Fitting a nanobody to a Flavobacterium transposase

The surface that this nanobody covers on its target, an IS200/IS605 family transposase from Flavobacterium, is made mostly of beta strands, with some loop and a little helix. It mixes nonpolar side chains, which suit close packing, with histidines and tyrosines, whose rings can both pack and form hydrogen bonds. All structures and binding changes described here are computed by a model, not measured.

The target sequence is: MSRRDCIKWQIHIHFVFAVKYRKAIIHKNWRDELFKYISGIIKNNNHKLLAINGVSDYVPILIGIRPVQSISELMKTVKQNSSKWINENKYINSHFEWQEGDMEHFYIVNLN

The starting nanobody is: EVQLVESGGGLVQAGGSLRLSCVASGIISDDTMMAWYRQPPGNERDWVATIVGRFTFYADSVKGRFTVSRDNAKNTLYLQMNSLEPEDTATYYCWDGSRNIWGQGTLVTVSS

Predicted complex (target, then binder):
Amino acid sequence: MSRRDCIKWQIHIHFVFAVKYRKAIIHKNWRDELFKYISGIIKNNNHKLLAINGVSDYVPILIGIRPVQSISELMKTVKQNSSKWINENKYINSHFEWQEGDMEHFYIVNLN
Amino acid sequence: EVQLVESGGGLVQAGGSLRLSCVASGIISDDTMMAWYRQPPGNERDWVATIVGRFTFYADSVKGRFTVSRDNAKNTLYLQMNSLEPEDTATYYCWDGSRNIWGQGTLVTVSS
Repeated sequence: MSRRDCIKWQIHIHFVFAVKYRKAIIHKNWRDELFKYISGIIKNNNHKLLAINGVSDYVPILIGIRPVQSISELMKTVKQNSSKWINENKYINSHFEWQEGDMEHFYIVNLN
Repeated sequence: EVQLVESGGGLVQAGGSLRLSCVASGIISDDTMMAWYRQPPGNERDWVATIVGRFTFYADSVKGRFTVSRDNAKNTLYLQMNSLEPEDTATYYCWDGSRNIWGQGTLVTVSS
């Protein structure tokens, strides 16, 4: 089977989402469901999740991105949809928010 | 001008171990996102491991065998590679995300 150029991801983004105030509230019992949901957001935006992991207060993510969407727009989409999903499913007793501008870093790797 | 210099590559038999080092000529800190990539002969550069803050994550192909770490006092990033397989044969590159710079690479050859 020949390789398909349409599957090559030449741009990688490394970024980290931190819970607001670094609260340790992403508990193990729903953490994998969060990762699955974030994976779905990335796939629905036609990008590839390369790696995701996390602990109770932050989630590092590596994405192979197609260059037709701004990185800021993708980050906004992932953060807004995942926080809404967490709150709607009531995984915690309080309101969940991601931290803005704190542990939120992204770095672009152009492999071309 | 900050530079990254990888070392520790060489020829090793399958099942063996190597420890790669990447020395930065500038200061690295826990806030610096750093990664290892590798380029197998005739293939694209692939992500291997990332370290940021207290967190590390790994490509599925190396989980449980490779460990990324760093020593900020020595401005050095490490990759401990255990249980090496012929498929791990590649030039390994260090990447500093905050400066978006790469090292020159160090060749690892794993013989069957």

Residues are numbered sequentially along each chain, without an antibody numbering scheme. At the start, F55 and F57 of the nanobody's second binding loop, CDR2, lie around target N53 and P60, while M33 of CDR1 and W95 of CDR3 share target H14 and Y107. The framework also takes part, with Y37 hydrogen bonding to target H12 and W47 resting on target A51 and L62. Every edit is in the nanobody, and each mutant is compared with the parent, meaning the best design so far.

The first mutant, G97E, replaces a CDR3 glycine that grazes target Y107. It is predicted to bind more weakly and is set aside. No reliable model of the complex emerges, so contacts cannot explain the loss, although the loop may need glycine's small size or flexibility.

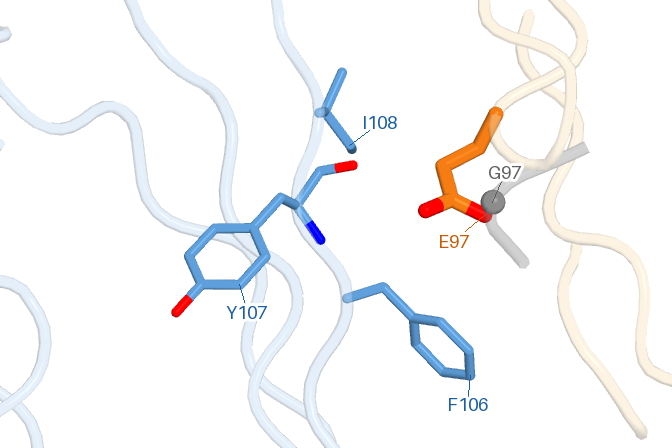
G97E is shown near target F106, Y107 and I108, with the old residue in gray, the new one in orange and the target in blue. Dashes in these pictures mark polar contacts in a single prediction; the text counts only contacts that most of the models share.

Next door, S98D puts aspartate in place of a serine that also brushes target Y107. The edit is predicted to be harmful and is dropped. Again the nanobody cannot be placed with confidence. One possibility is that this stretch of CDR3 tolerates negative charge poorly.

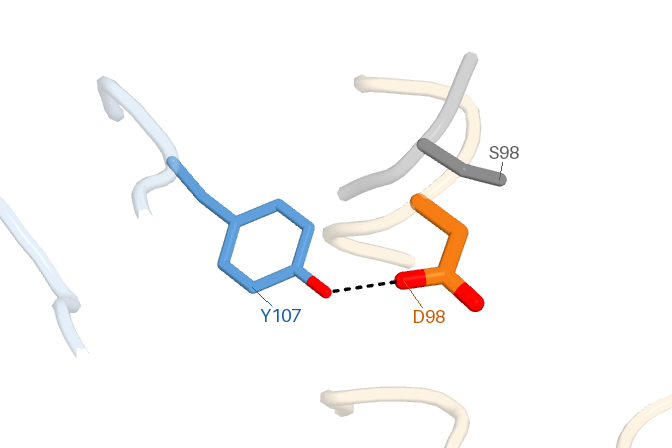
S98D is shown with target Y107.

M33I exchanges the CDR1 methionine lying against target H14 and Y107 for a branched side chain. The swap is predicted to be harmless but no improvement, so the parent stays. Isoleucine meets the same rings, which suggests that methionine's particular shape is not required.

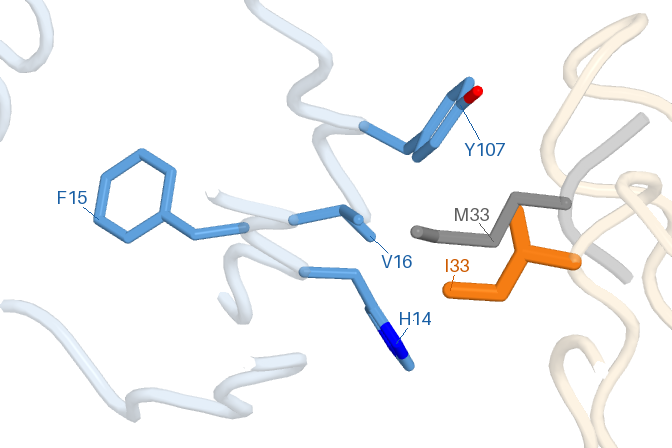
M33I is shown with target H14, F15, V16 and Y107.

F57Y adds a hydroxyl to the CDR2 ring that covers target A51, N53 and P60. This mutant is predicted to bind more weakly, and phenylalanine is retained. Its position on the target is too uncertain to give contacts, but a polar tip may be costly on a largely nonpolar patch.

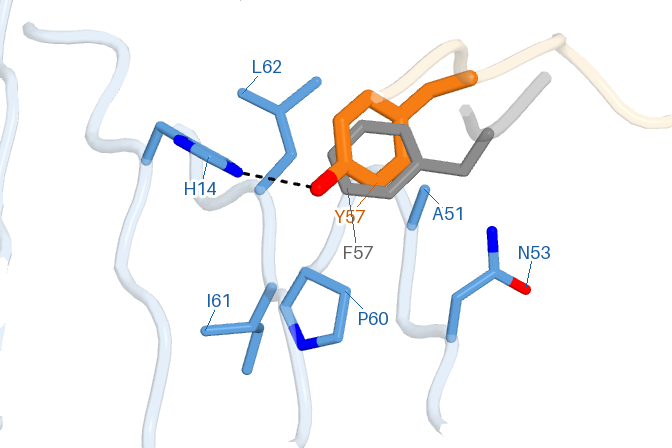
F57Y is shown among target H14, A51, N53, P60 and L62.

In CDR3, W95Y shrinks an aromatic side chain that spans target H14, Y107 and V109. Predicted binding is about the same, and the parent is unchanged. Tyrosine keeps only target V109, and nanobody F55 loses touch with target P60. The contacts do not explain why these losses cost so little.

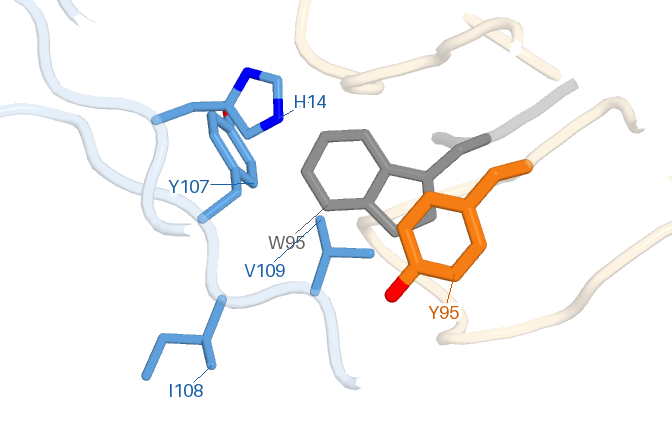
W95Y is shown with target H14, Y107, I108 and V109.

G53R introduces a long, charged side chain where a CDR2 glycine only just reaches target Y58. The edit is predicted to be helpful, and the mutant becomes the parent. Arginine lies against target Y58 and hydrogen bonds to it. These gains apparently outweigh any repulsion from the nearby positive charge of target R22.

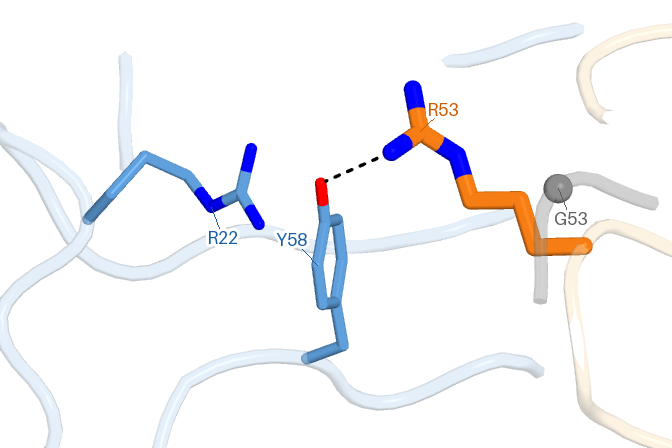
G53R is shown with target R22 and Y58.

V52Y enlarges the neighboring CDR2 valine, which has no consistent contact with the target. Predicted to bind more tightly, this mutant takes over as parent. The tyrosine reaches target V16, while nanobody R54 gains contact with target V55 and nanobody F57 with target I52. The larger ring probably fills unused space and helps seat the loop.

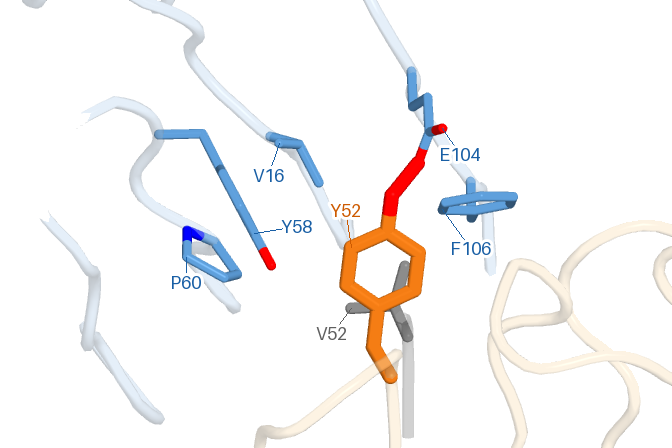
V52Y is shown among target V16, Y58, P60, E104 and F106.

M33S substitutes a small polar residue for the methionine, which in this parent rests on target H14 alone. The edit is predicted to be helpful and is carried forward. Serine hydrogen bonds to target H14 and touches both that ring and target Y107. Nanobody D31 gains a backbone hydrogen bond with target Y107, and nanobody Y52 now meets target H14 and hydrogen bonds to target H105, while nanobody T50 and W95 leave target H14. Since isoleucine changed little, the likely advantage is a polar partner for the histidine that also leaves room for its neighbors.

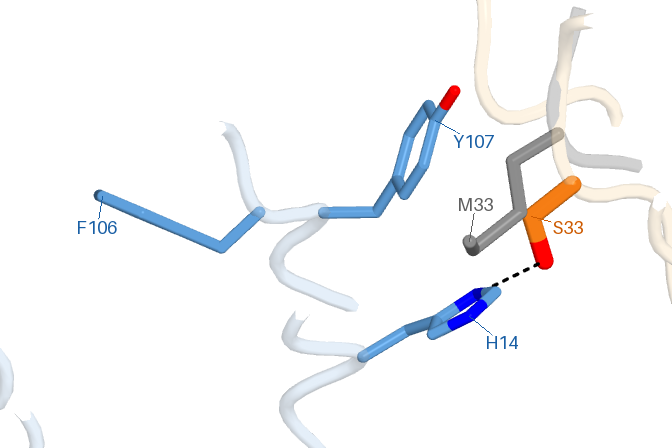
M33S is shown with target H14, F106 and Y107.

T32N/R54I/S98R/N100Q alters all three binding loops at once. In the parent, R54 lies against target V55, T32 and S98 skim target Y107, and N100 skims target I108. The combination is predicted to bind more tightly and becomes the parent. Nanobody I54 only grazes target V55, the other new residues make no lasting contact, and nanobody Y52 loses its hydrogen bond to target H105. These contacts do not account for the gain, and no single edit can be credited.

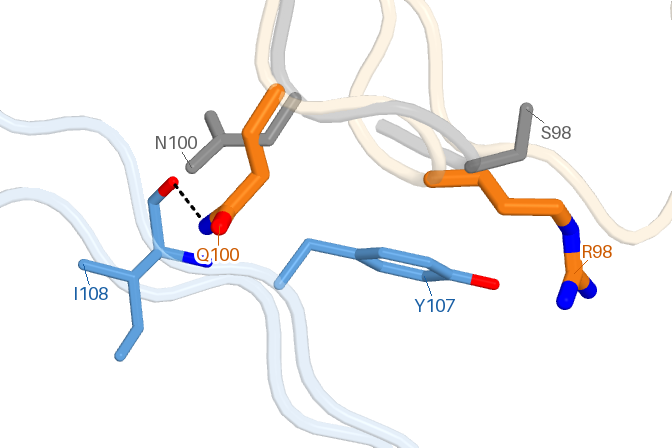
The S98R and N100Q edits are shown with target Y107 and I108.

F57Y is now made in a parent whose phenylalanine covers target A51, I52, N53, P60 and L62. As before, the edit is predicted to be harmful and is discarded. Tyrosine holds on to target A51 and N53 but loses the nonpolar I52, P60 and L62. Its hydroxyl, which needs room and a hydrogen bond partner, may displace the ring.

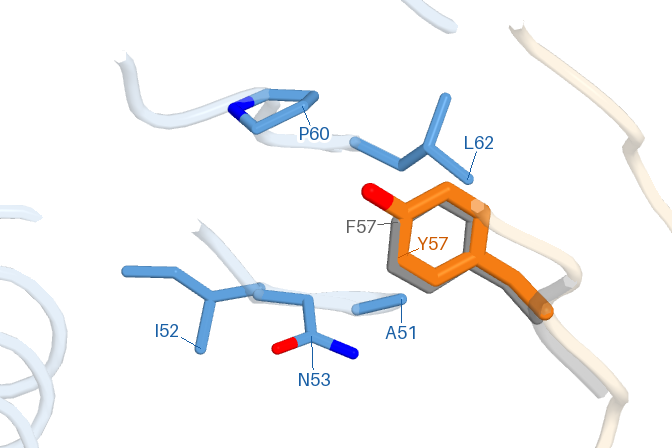
F57Y is shown with target A51, I52, N53, P60 and L62.

Y52H puts a smaller, more polar ring in place of the tyrosine that now bridges target H14, V16 and P60. The mutant is predicted to bind much more weakly, so tyrosine stays. Histidine touches only target H14. Taken with the earlier valine, this suggests that the position needs enough reach to cover the nonpolar surface around target V16.

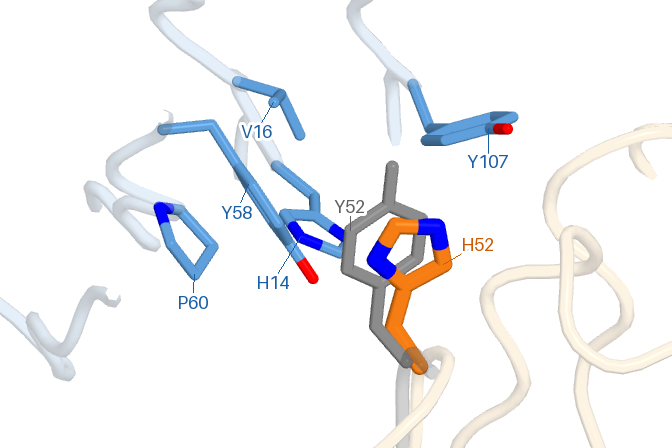
Y52H is shown among target H14, V16, Y58, P60 and Y107.

R53G restores the original glycine, removing the arginine that leans on target Y58 near target R22. The reversal is predicted to be harmful and is not kept. Glycine has no stable contact, and a new one between nanobody D31 and target H105 evidently does not compensate. Edits in both directions thus suggest that reaching target Y58 is worth the proximity of like charges.

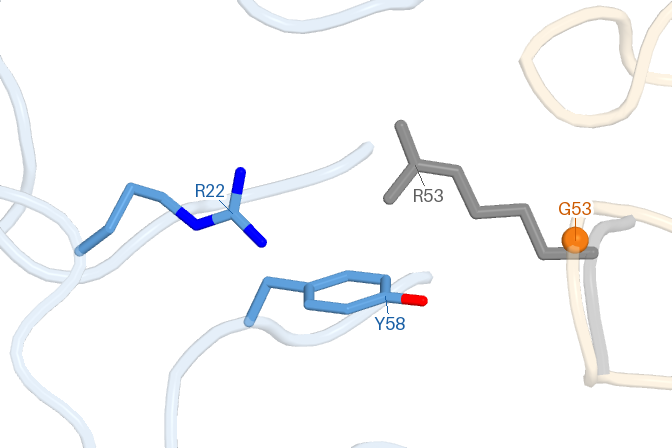
R53G is shown with target R22 and Y58.

F55Q trades a ring for a flexible amide where CDR2 meets target N53, G54, V55, Y58 and P60. This edit is predicted to be very harmful, and the parent stands. There is no trustworthy bound structure to inspect, but glutamine is probably a poor substitute for the broad nonpolar face that lay along this target loop.

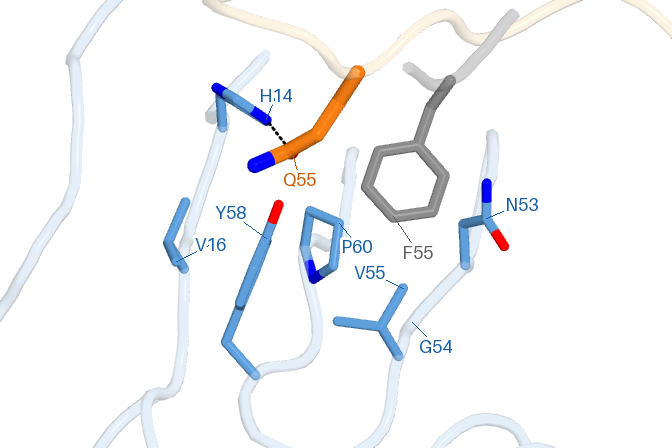
F55Q is shown with target N53, G54, V55, Y58 and P60.

T50D places a negative charge where a CDR2 threonine rests on target L62. The mutant is predicted to bind far more weakly and is rejected. Aspartate makes only glancing contact with target H14 and L62, while nanobody S33 loses its packing against target H14 and nanobody F57 against target L62. A carboxylate is costly to strip of water, and putting one beside leucine likely unsettles the surrounding interface.

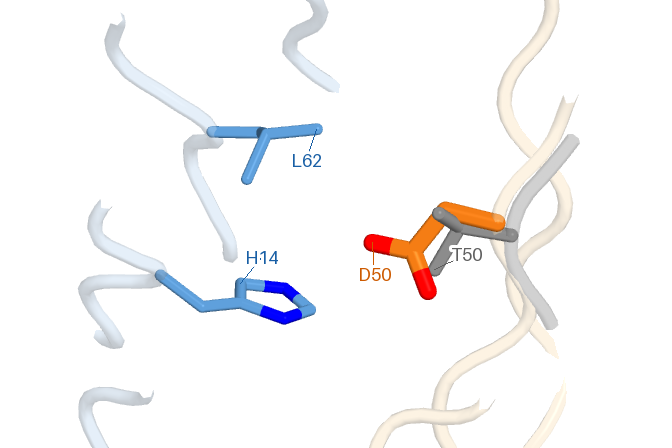
T50D is shown with target H14 and L62.

F57L keeps the side chain nonpolar but removes the ring spread over target A51, I52, N53, P60 and L62. The edit is predicted to be strongly harmful and is not adopted. Leucine reaches only target A51. Nanobody T50 also parts from target L62, and nanobody Y52 from target P60, so the ring may support its neighbors' packing as well as its own.

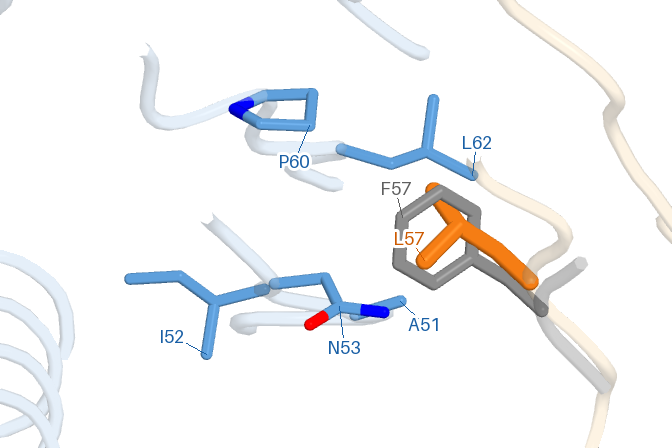
F57L is shown among target A51, I52, N53, P60 and L62.

F57I offers the same target patch a side chain that branches closer to the backbone. It too is predicted to bind much more weakly, leaving the parent in place. Isoleucine retains target A51 and P60, but nanobody S33, Y37 and T50 lose their packing against target H14, H12 and L62, respectively. Tyrosine, leucine and isoleucine together point to a need for a flat ring without a polar tip.

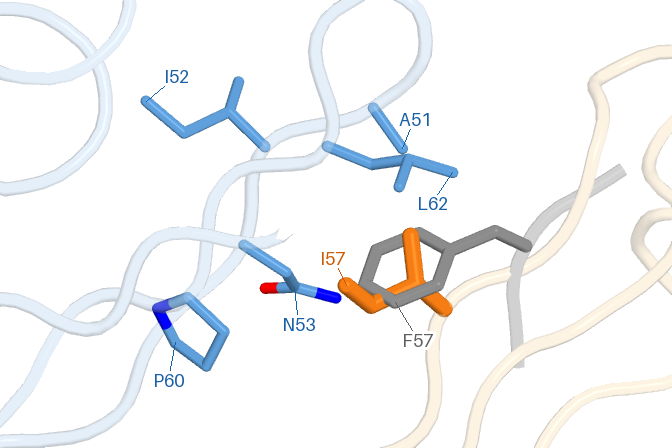
F57I is shown among target A51, I52, N53, P60 and L62.

The best design is therefore T32N/M33S/V52Y/G53R/R54I/S98R/N100Q. Its interface is modelled with confidence, and it is predicted to bind much more tightly than the starting nanobody.

Its sequence is: EVQLVESGGGLVQAGGSLRLSCVASGIISDDNSMAWYRQPPGNERDWVATIYRIFTFYADSVKGRFTVSRDNAKNTLYLQMNSLEPEDTATYYCWDGRRQIWGQGTLVTVSS

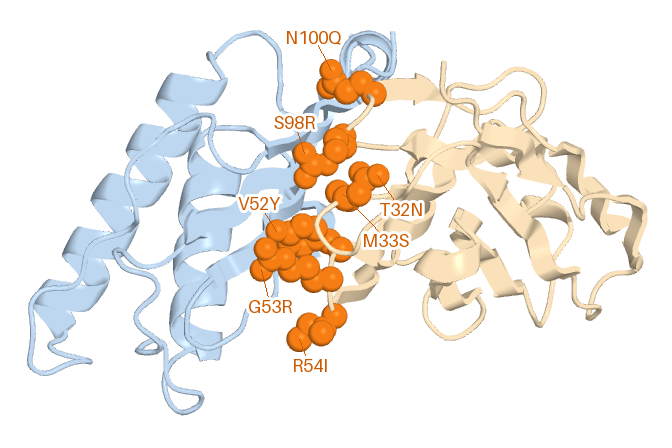
The whole final complex is shown with the target in pale blue, the nanobody in pale orange and the side chains that differ from the start as orange spheres.

Against this target, the predictions favor an interface centered on aromatic residues in CDR2. They favor phenylalanine at nanobody position 57 for target A51, I52, N53, P60 and L62, another at position 55 for the target loop from N53 to V55, and tyrosine at position 52 for target H14, V16 and P60. Around these, they prefer arginine at nanobody position 53 to reach target Y58, serine at position 33 to hydrogen bond with target H14, and uncharged threonine at position 50 beside target L62. Framework residues Y37, E44 and W47 add contacts whose importance is untested, and nanobody position 95 accepts tryptophan or tyrosine, at least in the starting design. The predictions disfavor acidic residues at nanobody positions 50, 97 and 98, a hydroxyl on the ring at 57, and smaller or nonaromatic replacements for the rings at 52, 55 and 57.